# Designing a nanobody against a Zavarzinia monooxygenase

The target is a monooxygenase from Zavarzinia, possibly just one domain of it.

Target sequence: MSEAATRHEGPSNNMVGPVLRAGELADVIVEAIRRDNPDDDVNVIDKRAYLRVQVDGECVVRRATVEELLRRPFLMQEIEPILASFAGQIEATERYIRFFLDNRR

Starting nanobody, numbered sequentially along the chain: EVQLVESGGGLVQPGGSLRLSCVGSGRNFSTYPVGWYRQAPGQEPEFLARIFSENFSFYADSVKGRFTISRDLAKSTVYLQMDYLKPEDTAVYYCNAFDNSTMEEAWGQGTQVTVSS

Modelled complex:
């Protein structure tokens, strides 16, 4: 009988989200994530040069929220230069970027 | 630790093409996002492209449609194909790889690209 399946599938393995190069835009994106995922705990691991954002299962950042915070028009493509990596799958559109789990098991 | 070596730079005419190579060492290189940047003297580094997987990449608007990033896992190499080169593409080109475990990036030494008649 395998005990490994229970320990292997702990809740901490469900974290998704971007790794962002630190800077002014990254700070705005983190705040936008907090606003766009209001029912979730948003965990940020700050390694000075990079920020790892972690949300359980799904992490959304919306253009409209970023525009509100920046007080200017924003293209979601402006995130691309600072997106160093991410956990999960990614869906990117003109209106939002979404990080999510690949499947349900 | 990942070590990166760029090659393929040189002198090329406007309208010409070059293919840059970024050879990575280490068994985990195939899993790292790899990006290309360029820097002209006295300027900030400019993001060009990043590949996350064979079929998933981002491009800066300034090079979209002219530059193509690709990866050959068997050769531990990421390429930047540069077409329709212009004098403003003149710069030192760097690749970098992001190590998720340390949250640190590795950079190559750079390769010079000069576009001039």
């Amino acid at each position: 009988m395998s005990e490994a399946a229970t320990r292997h599938e702990g809740p901490s393995n469900n974290m998704v989200g971007p790794v962002l190069r630190a800077g002014e835009l990254a700070d705005v994106i983190v705040e936008a994530i907090r606003r766009d995922n209001p029912d979730d705990d948003v965990n940020v691991i700050d390694k000075r040069a990079y920020l790892r954002v972690q949300v359980d299962g799904e992490c959304v950042v919306r253009r409209a929220t970023v525009e509100e915070l920046l007080r200017r028009p924003f293209l979601m493509q402006e995130i691309e230069p600072i997106l160093a990596s991410f956990a999960g799958q990614i869906e990117a559109t003109e209106r939002y970027i979404r990080f999510f789990l690949d499947n349900r098991r | 630790e990942v070590q990166l070596v760029e090659s393929g730079g040189g002198l090329v005419q406007p309208g010409g093409s070059l293919r840059l190579s970024c050879v990575g060492s280490g068994r985990n290189f195939s899993t790292y996002p790899v990006g290309w940047y360029r820097q002209a003297p006295g300027q900030e580094p400019e993001f060009l492209a990043r590949i996350f997987s064979e079929n998933f990449s981002f491009y800066a608007d300034s090079v979209k449609g002219r530059f193509t990033i690709s990866r050959d896992l068997a050769k531990s190499t990421v390429y930047l194909q540069m077409d329709y080169l212009k004098p403003e593409d003149t710069a030192v080109y760097y690749c970098n790889a992001f190590d998720n475990s340390t949250m640190e990036e590795a950079w190559g030494q750079g390769t010079q690209v000069t576009v001039s008649s």

All structures and binding effects here are computed estimates that only experiments could confirm.

## CDR3 and the target's strands

Round 1 makes F98->G + E105->N in the binder. F98 lies against the target's V19, Y50, A84 and S85, while E105 forms a salt bridge with target R21 and a hydrogen bond with target Y50. The predicted outcome is a large loss of affinity, with no reliable pose. A buried ring and a charge pair go together, so either could be responsible.

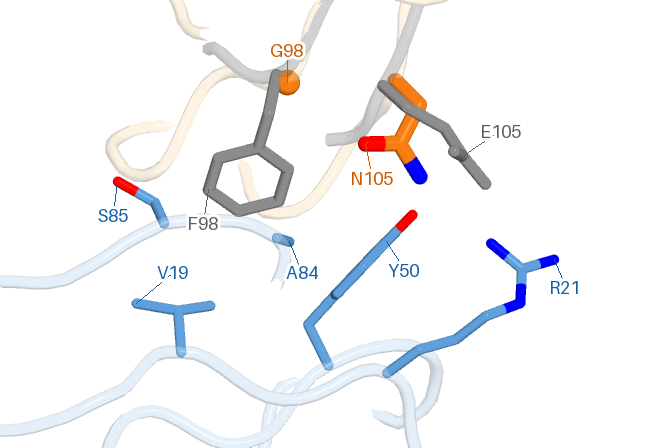
F98->G + E105->N near target V19, R21, Y50, A84 and S85, with old side chains gray, new ones orange and target residues blue. Only one of the repeated predictions is pictured each time, with dashes for its possible hydrogen bonds; the text follows the consensus of the predictions, so the two can differ.

Round 2, P33->K + F98->I, changes the same ring and a CDR1 proline that rests on target S85. This variant is predicted to be a much weaker binder than the baseline, and it finds no convincing position. Lysine may be too long and charged for the proline's place, though it is not tested alone.

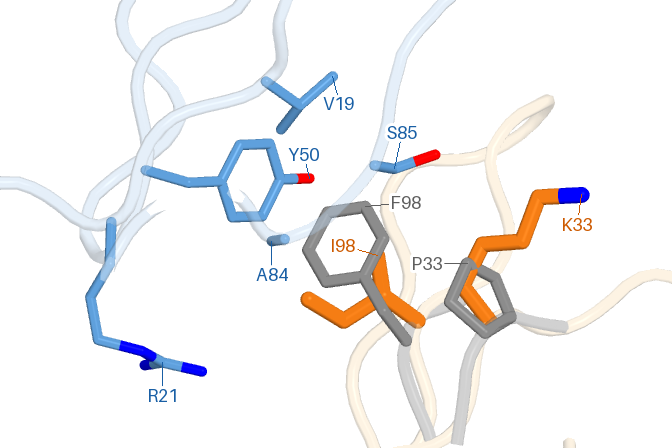
P33->K + F98->I near target V19, Y50, A84 and S85.

Round 3 is R50->Y + M103->L. The binder's R50 hydrogen-bonds to the target backbone at E80 and L83, and M103 lies across target K47, Y50, L51 and R52. When you put these in, predicted affinity falls steeply and the docking becomes uncertain. Tyrosine probably cannot reproduce arginine's backbone bonds, but the leucine could also contribute.

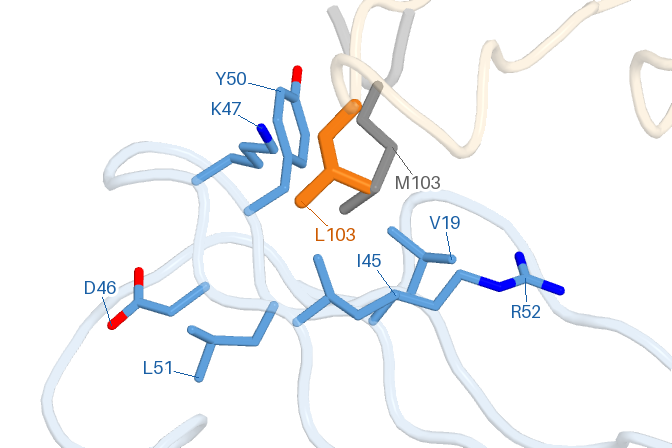
M103->L beside target K47, Y50, L51 and R52.

Round 4, F52->M + M103->Y, replaces that methionine again, along with a CDR2 ring that sits on target L83 and F86. Predicted affinity worsens greatly, leaving no dependable complex. Both the loss of a flat ring and the addition of a rigid one could spoil the fit.

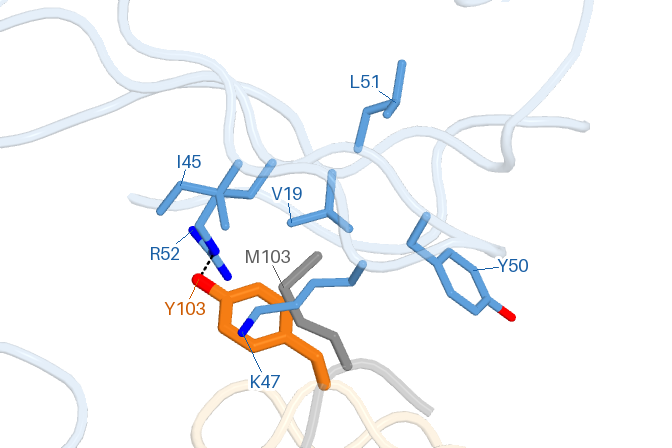
M103->Y beside target K47, Y50, L51 and R52.

Round 5 tries F98->V alone, shrinking the side chain that covers target V19, Y50, A84 and S85. The computed call is little difference, and the baseline stays. Valine retains target Y50 and A84, while the binder's M103 leaves target L51 and picks up V19 and I45. The flexible methionine seems to compensate for the missing ring.

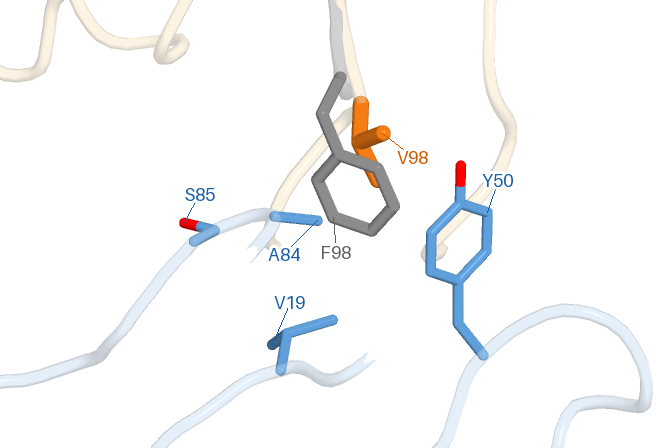
F98->V among target V19, Y50, A84 and S85.

Round 6, M103->E, puts a charge where methionine meets target K47, Y50, L51 and R52. Following this change, the complex is predicted to be less stable. Glutamate keeps K47 and makes a salt bridge with target R52, but loses Y50 and L51, and the binder's N100 gives up its hydrogen bonds to that arginine. The charge pair apparently does not repay what it displaces.

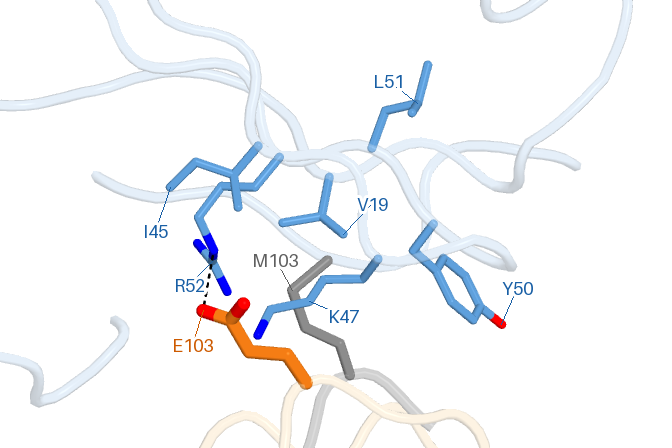
M103->E beside target K47, Y50, L51 and R52.

## CDR1 and the flanking contacts

Round 7 is P33->T, at the proline resting on target S85. The predicted outcome is a gain of affinity, and this becomes the baseline. Threonine keeps that contact and adds a hydrogen bond to the backbone of target A84. The binder's F52 gains target S85, while its R50 trades two backbone bonds for contact with target A84. A small side chain that can hydrogen-bond seems well suited to this exposed backbone.

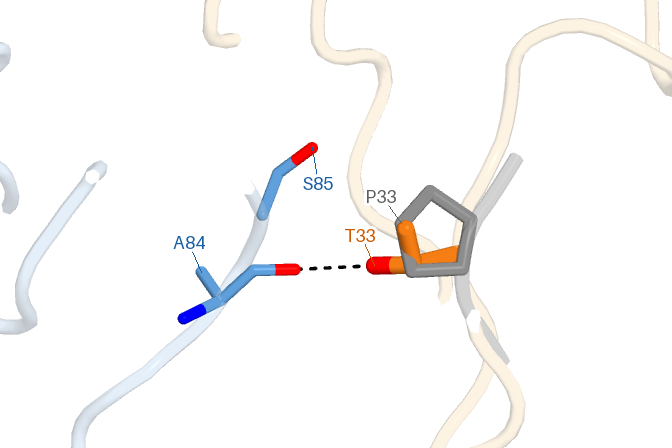
P33->T beside target A84 and S85.

Round 8 is F56->Y + E105->Y. F56 lies on target F86 and I90, and E105 touches and hydrogen-bonds to target Y50. The variant is predicted to bind more strongly, so both changes are carried forward. In a shifted pose, Y56 hydrogen-bonds to target E80 and contacts I90 and A92, while Y105 only grazes target Y50 and A84. The binder's R50 recovers its backbone bonds, and T33 switches its bond to target S85. The Y56 hydroxyl is a tempting explanation, but neither change is isolated.

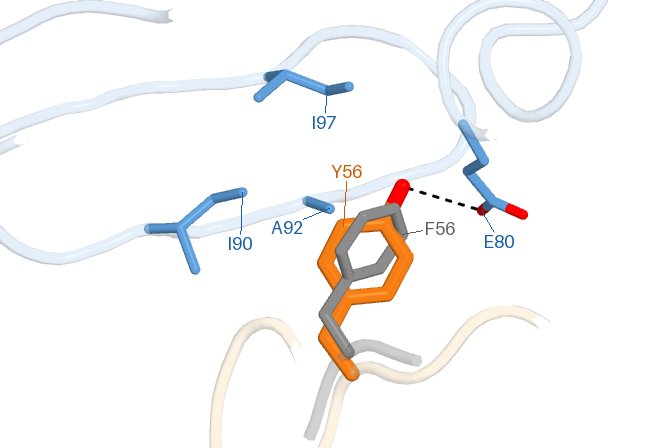
F56->Y near target E80, I90 and A92, with the old binder laid onto the new pose.

Round 9 is S53->A + S101->L + T102->R. The serines just brush target I90 and R52 respectively, and T102 has no lasting partner. With these in the binder, predicted affinity falls. The new residues add no contacts, while the binder's T33 and N100 lose hydrogen bonds to target S85 and F86, and F52 leaves target I90. The cost looks indirect, perhaps through altered loop shape.

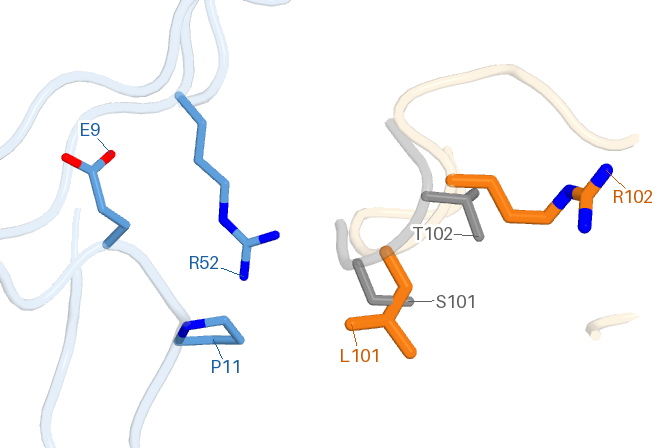
S101->L + T102->R near target E9, P11 and R52.

Round 10, F98->Y, adds a hydroxyl to the ring on target V19, Y50, A84 and S85. Predicted affinity worsens sharply, and no trustworthy pose emerges. With these neighbours, the hydroxyl may lack room or a partner, although there are no contacts to check that against.

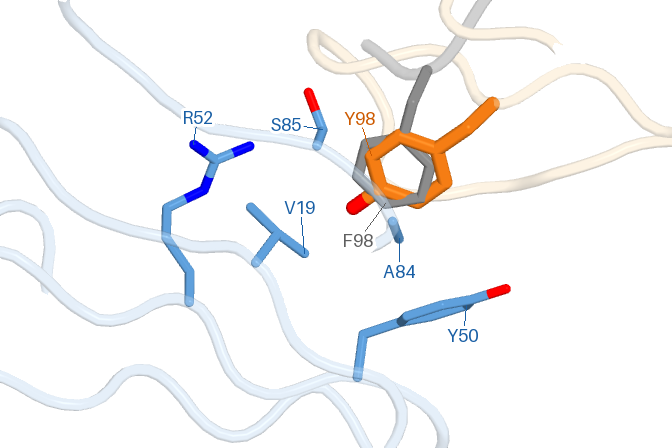
F98->Y among target V19, Y50, R52, A84 and S85.

## CDR2 and the patch around target E80

Round 11 is F58->M, at a ring lying on target E80 and P81. The computed call is much worse. The pose shifts, and methionine touches target E80 and L83 instead. Despite some new contacts elsewhere, the binder's T33 no longer rests on target S85, and F52 loses target E80 and I90. The rigid ring probably helps set the angle of the whole loop.

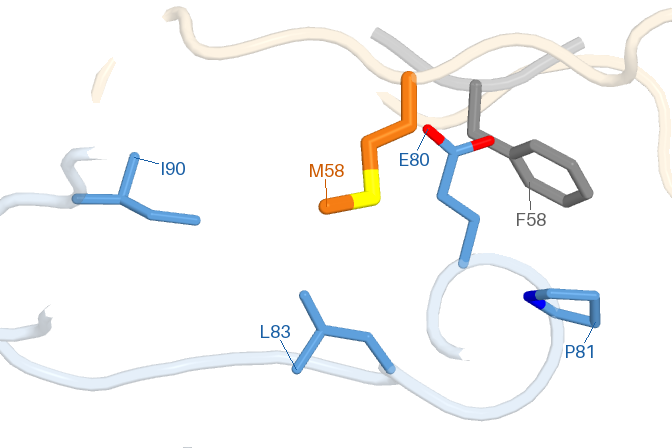
F58->M near target E80, P81, L83 and I90.

Round 12 is F52->K + F58->R + S101->R. F52 now covers target E80, L83, F86 and I90, F58 lies on target E80 and P81, and S101 skims target R52. Following these changes, the modelled complex is far less stable and has no well-defined arrangement. Although E80 is acidic, this patch is largely hydrophobic and probably accommodates two flexible cations poorly.

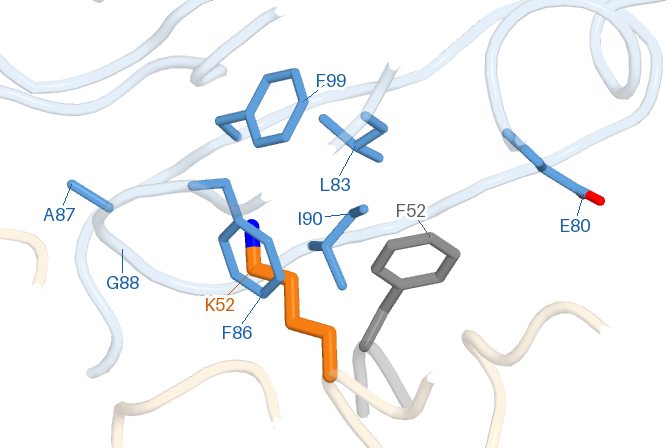
F52->K near target E80, L83, F86 and I90, with the variant laid onto the earlier pose.

Round 13 is S53->N + Y56->E + Y105->D. S53 grazes target I90, Y56 bonds to target E80 and contacts I90 and A92, and Y105 lightly touches target Y50 and A84. The predicted outcome is a large loss of affinity. The binder shifts, leaving N53 without a partner and E56 only brushing target F86 and I90, although D105 hydrogen-bonds to target Y50. Replacing a ring with an acid near target E80 is a plausible cause, but not a separable one.

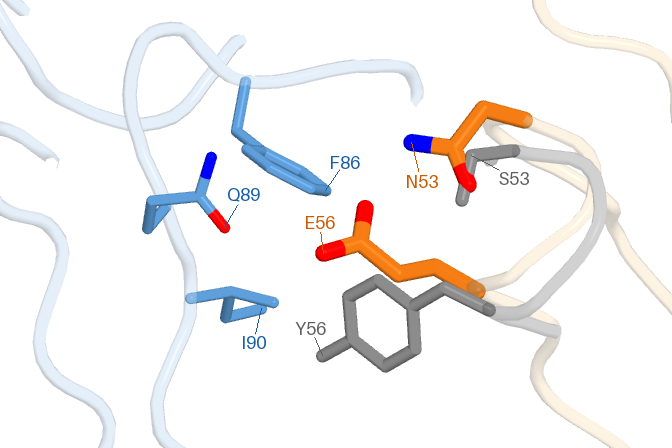
S53->N + Y56->E near target F86, Q89 and I90, with the old binder laid onto the new pose.

## The centre, around target S85

Round 14 is T33->R + F98->G + N100->L. T33 bonds to target S85, F98 covers target V19, Y50, A84 and S85, and N100 hydrogen-bonds to target R52, S85 and the F86 backbone. This variant is predicted to be a far weaker binder, with no credible placement. Three central contacts change at once, so we learn little about each.

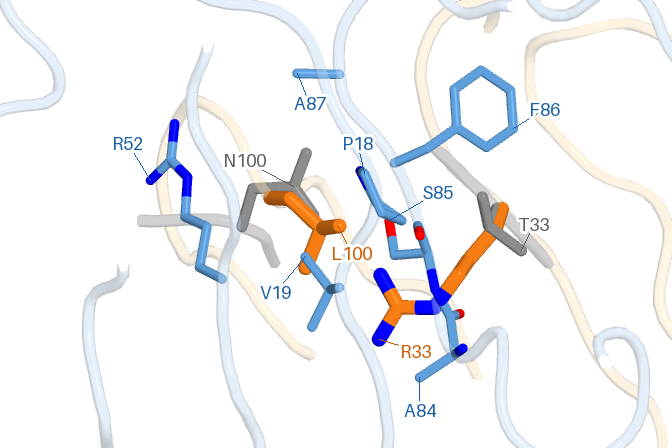
T33->R + N100->L near target V19, R52, A84, S85 and F86, with the variant laid onto the earlier pose.

Round 15, F52->Y + F58->M, changes the ring on target E80, L83, F86 and I90 and the one on target E80 and P81. When you put both in, predicted affinity drops a long way. In the shifted pose, Y52 bonds to the target's L83 backbone and contacts L83, S85 and F86, but M58 keeps only target E80, which the binder's Y56 lets go. Since F58->M was very costly alone, the tyrosine need not be at fault.

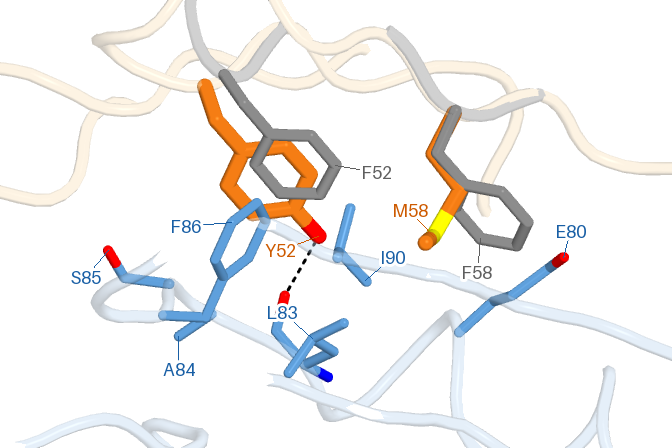
F52->Y + F58->M near target E80, L83, S85 and F86, with the old binder laid onto the new pose.

Round 16 is F52->Y + F98->Y + N100->I. F52 sits on target E80, L83, F86 and I90, F98 on target V19, Y50, A84 and S85, and N100 bonds to target R52, S85 and F86. Predicted affinity improves, and all three enter the baseline.

The pose shifts again. I100 keeps the backbone bond to target R52 and nestles among P11, V19, R52, S85, F86 and A87. Y52 bonds to the target's L83 backbone and, through its own backbone, to target H8, while Y98 keeps the phenylalanine's contacts. Framework Y37 gains bonds to target R21 and P81, and the binder's T33 and R50 move their bonds to the target's A84 backbone. F98->Y was very costly alone, so the new pose or neighbours presumably make it tolerable. Isoleucine's extensive packing may drive the gain, but only the combination is tested.

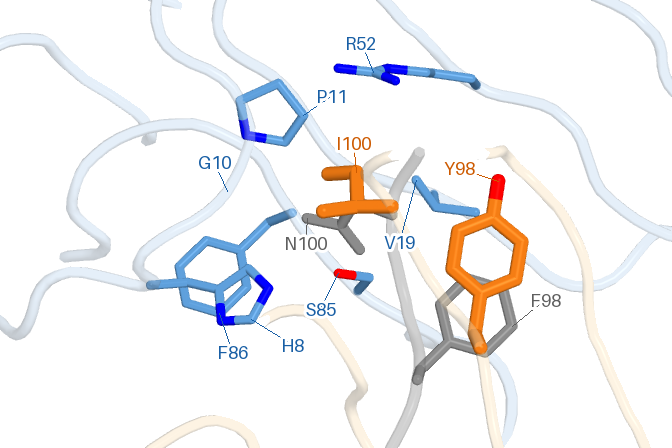
F98->Y + N100->I among target H8, P11, V19, R52, S85 and F86.

Round 17 is R50->K + Y56->R. The binder's R50 bonds to the backbone of target A84, and Y56 now lies on target E3, T6, F86 and I90. The computed call is much worse, with the pose unresolved. Lysine keeps the charge without arginine's reach and multiple donors, and position 56 loses its ring. Either could matter.

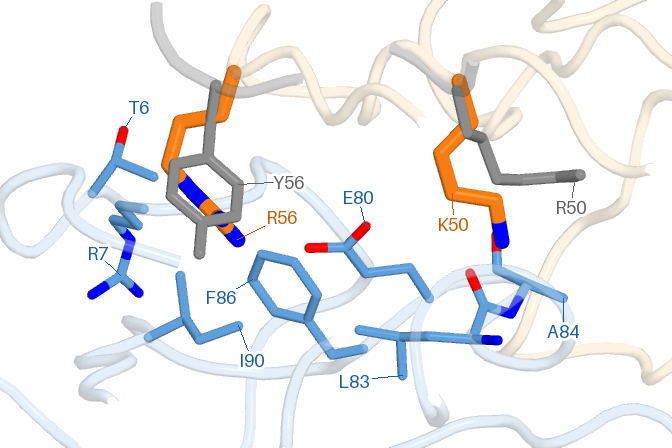
R50->K + Y56->R near target T6, A84, F86 and I90, with the variant laid onto the earlier pose.

Round 18 is Y52->N + Y98->N + Y105->E. Y52 engages target H8, L83, S85 and F86, Y98 covers target V19, Y50, A84 and S85, and Y105 lies on target A49 and Y50. Following these changes, the complex is predicted to be much less stable, and no clear binding mode remains. Smaller polar residues probably cannot replace so much aromatic surface.

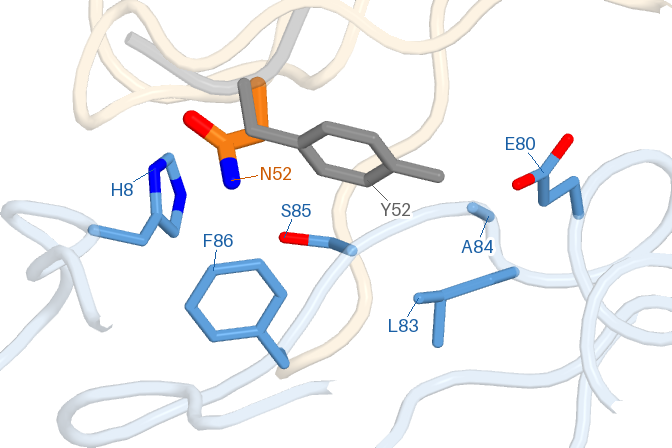
Y52->N near target H8, L83, S85 and F86, with the variant laid onto the earlier pose.

## What this target wants from a binder

The best design comes from round 16 and carries P33->T + F52->Y + F56->Y + F98->Y + N100->I + E105->Y. It is predicted to bind far better than the start, with a confidently modelled interface.

Final sequence: EVQLVESGGGLVQPGGSLRLSCVGSGRNFSTYTVGWYRQAPGQEPEFLARIYSENYSFYADSVKGRFTISRDLAKSTVYLQMDYLKPEDTAVYYCNAYDISTMEYAWGQGTQVTVSS

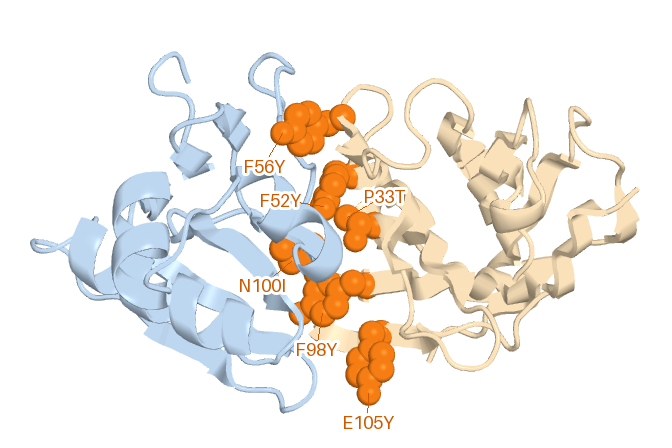
The whole final complex, with the target pale blue, the binder pale orange and side chains that differ from the start as orange spheres.

The predictions favor aromatic cover for the target's stretch from E80 to I90, supplied by binder Y52, Y56 and F58, with F47 alongside. F58 has the most direct support, since methionine alone is very costly there. Target A84 offers backbone hydrogen bonding, met by a small threonine at binder position 33 and arginine at 50. Framework Y37 and the binder's N96 add further hydrogen bonds.

Over target V19, Y50, R52 and S85, the predictions favor mostly nonpolar packing from CDR3: isoleucine at 100 in its tested combination, flexible methionine at 103 and tyrosine at 105 at the edge. Position 98 needs care. Valine matches phenylalanine in the starting design, while tyrosine succeeds only alongside Y52 and I100.

The predictions argue against trading packing for charge, even where a salt bridge forms, as at binder position 103. Every variant with a charged residue in place of a CDR2 ring fares badly, as does every one replacing the binder's R50, though always with other changes present. Even peripheral changes can disturb the centre, so each needs judging in the context of the whole interface.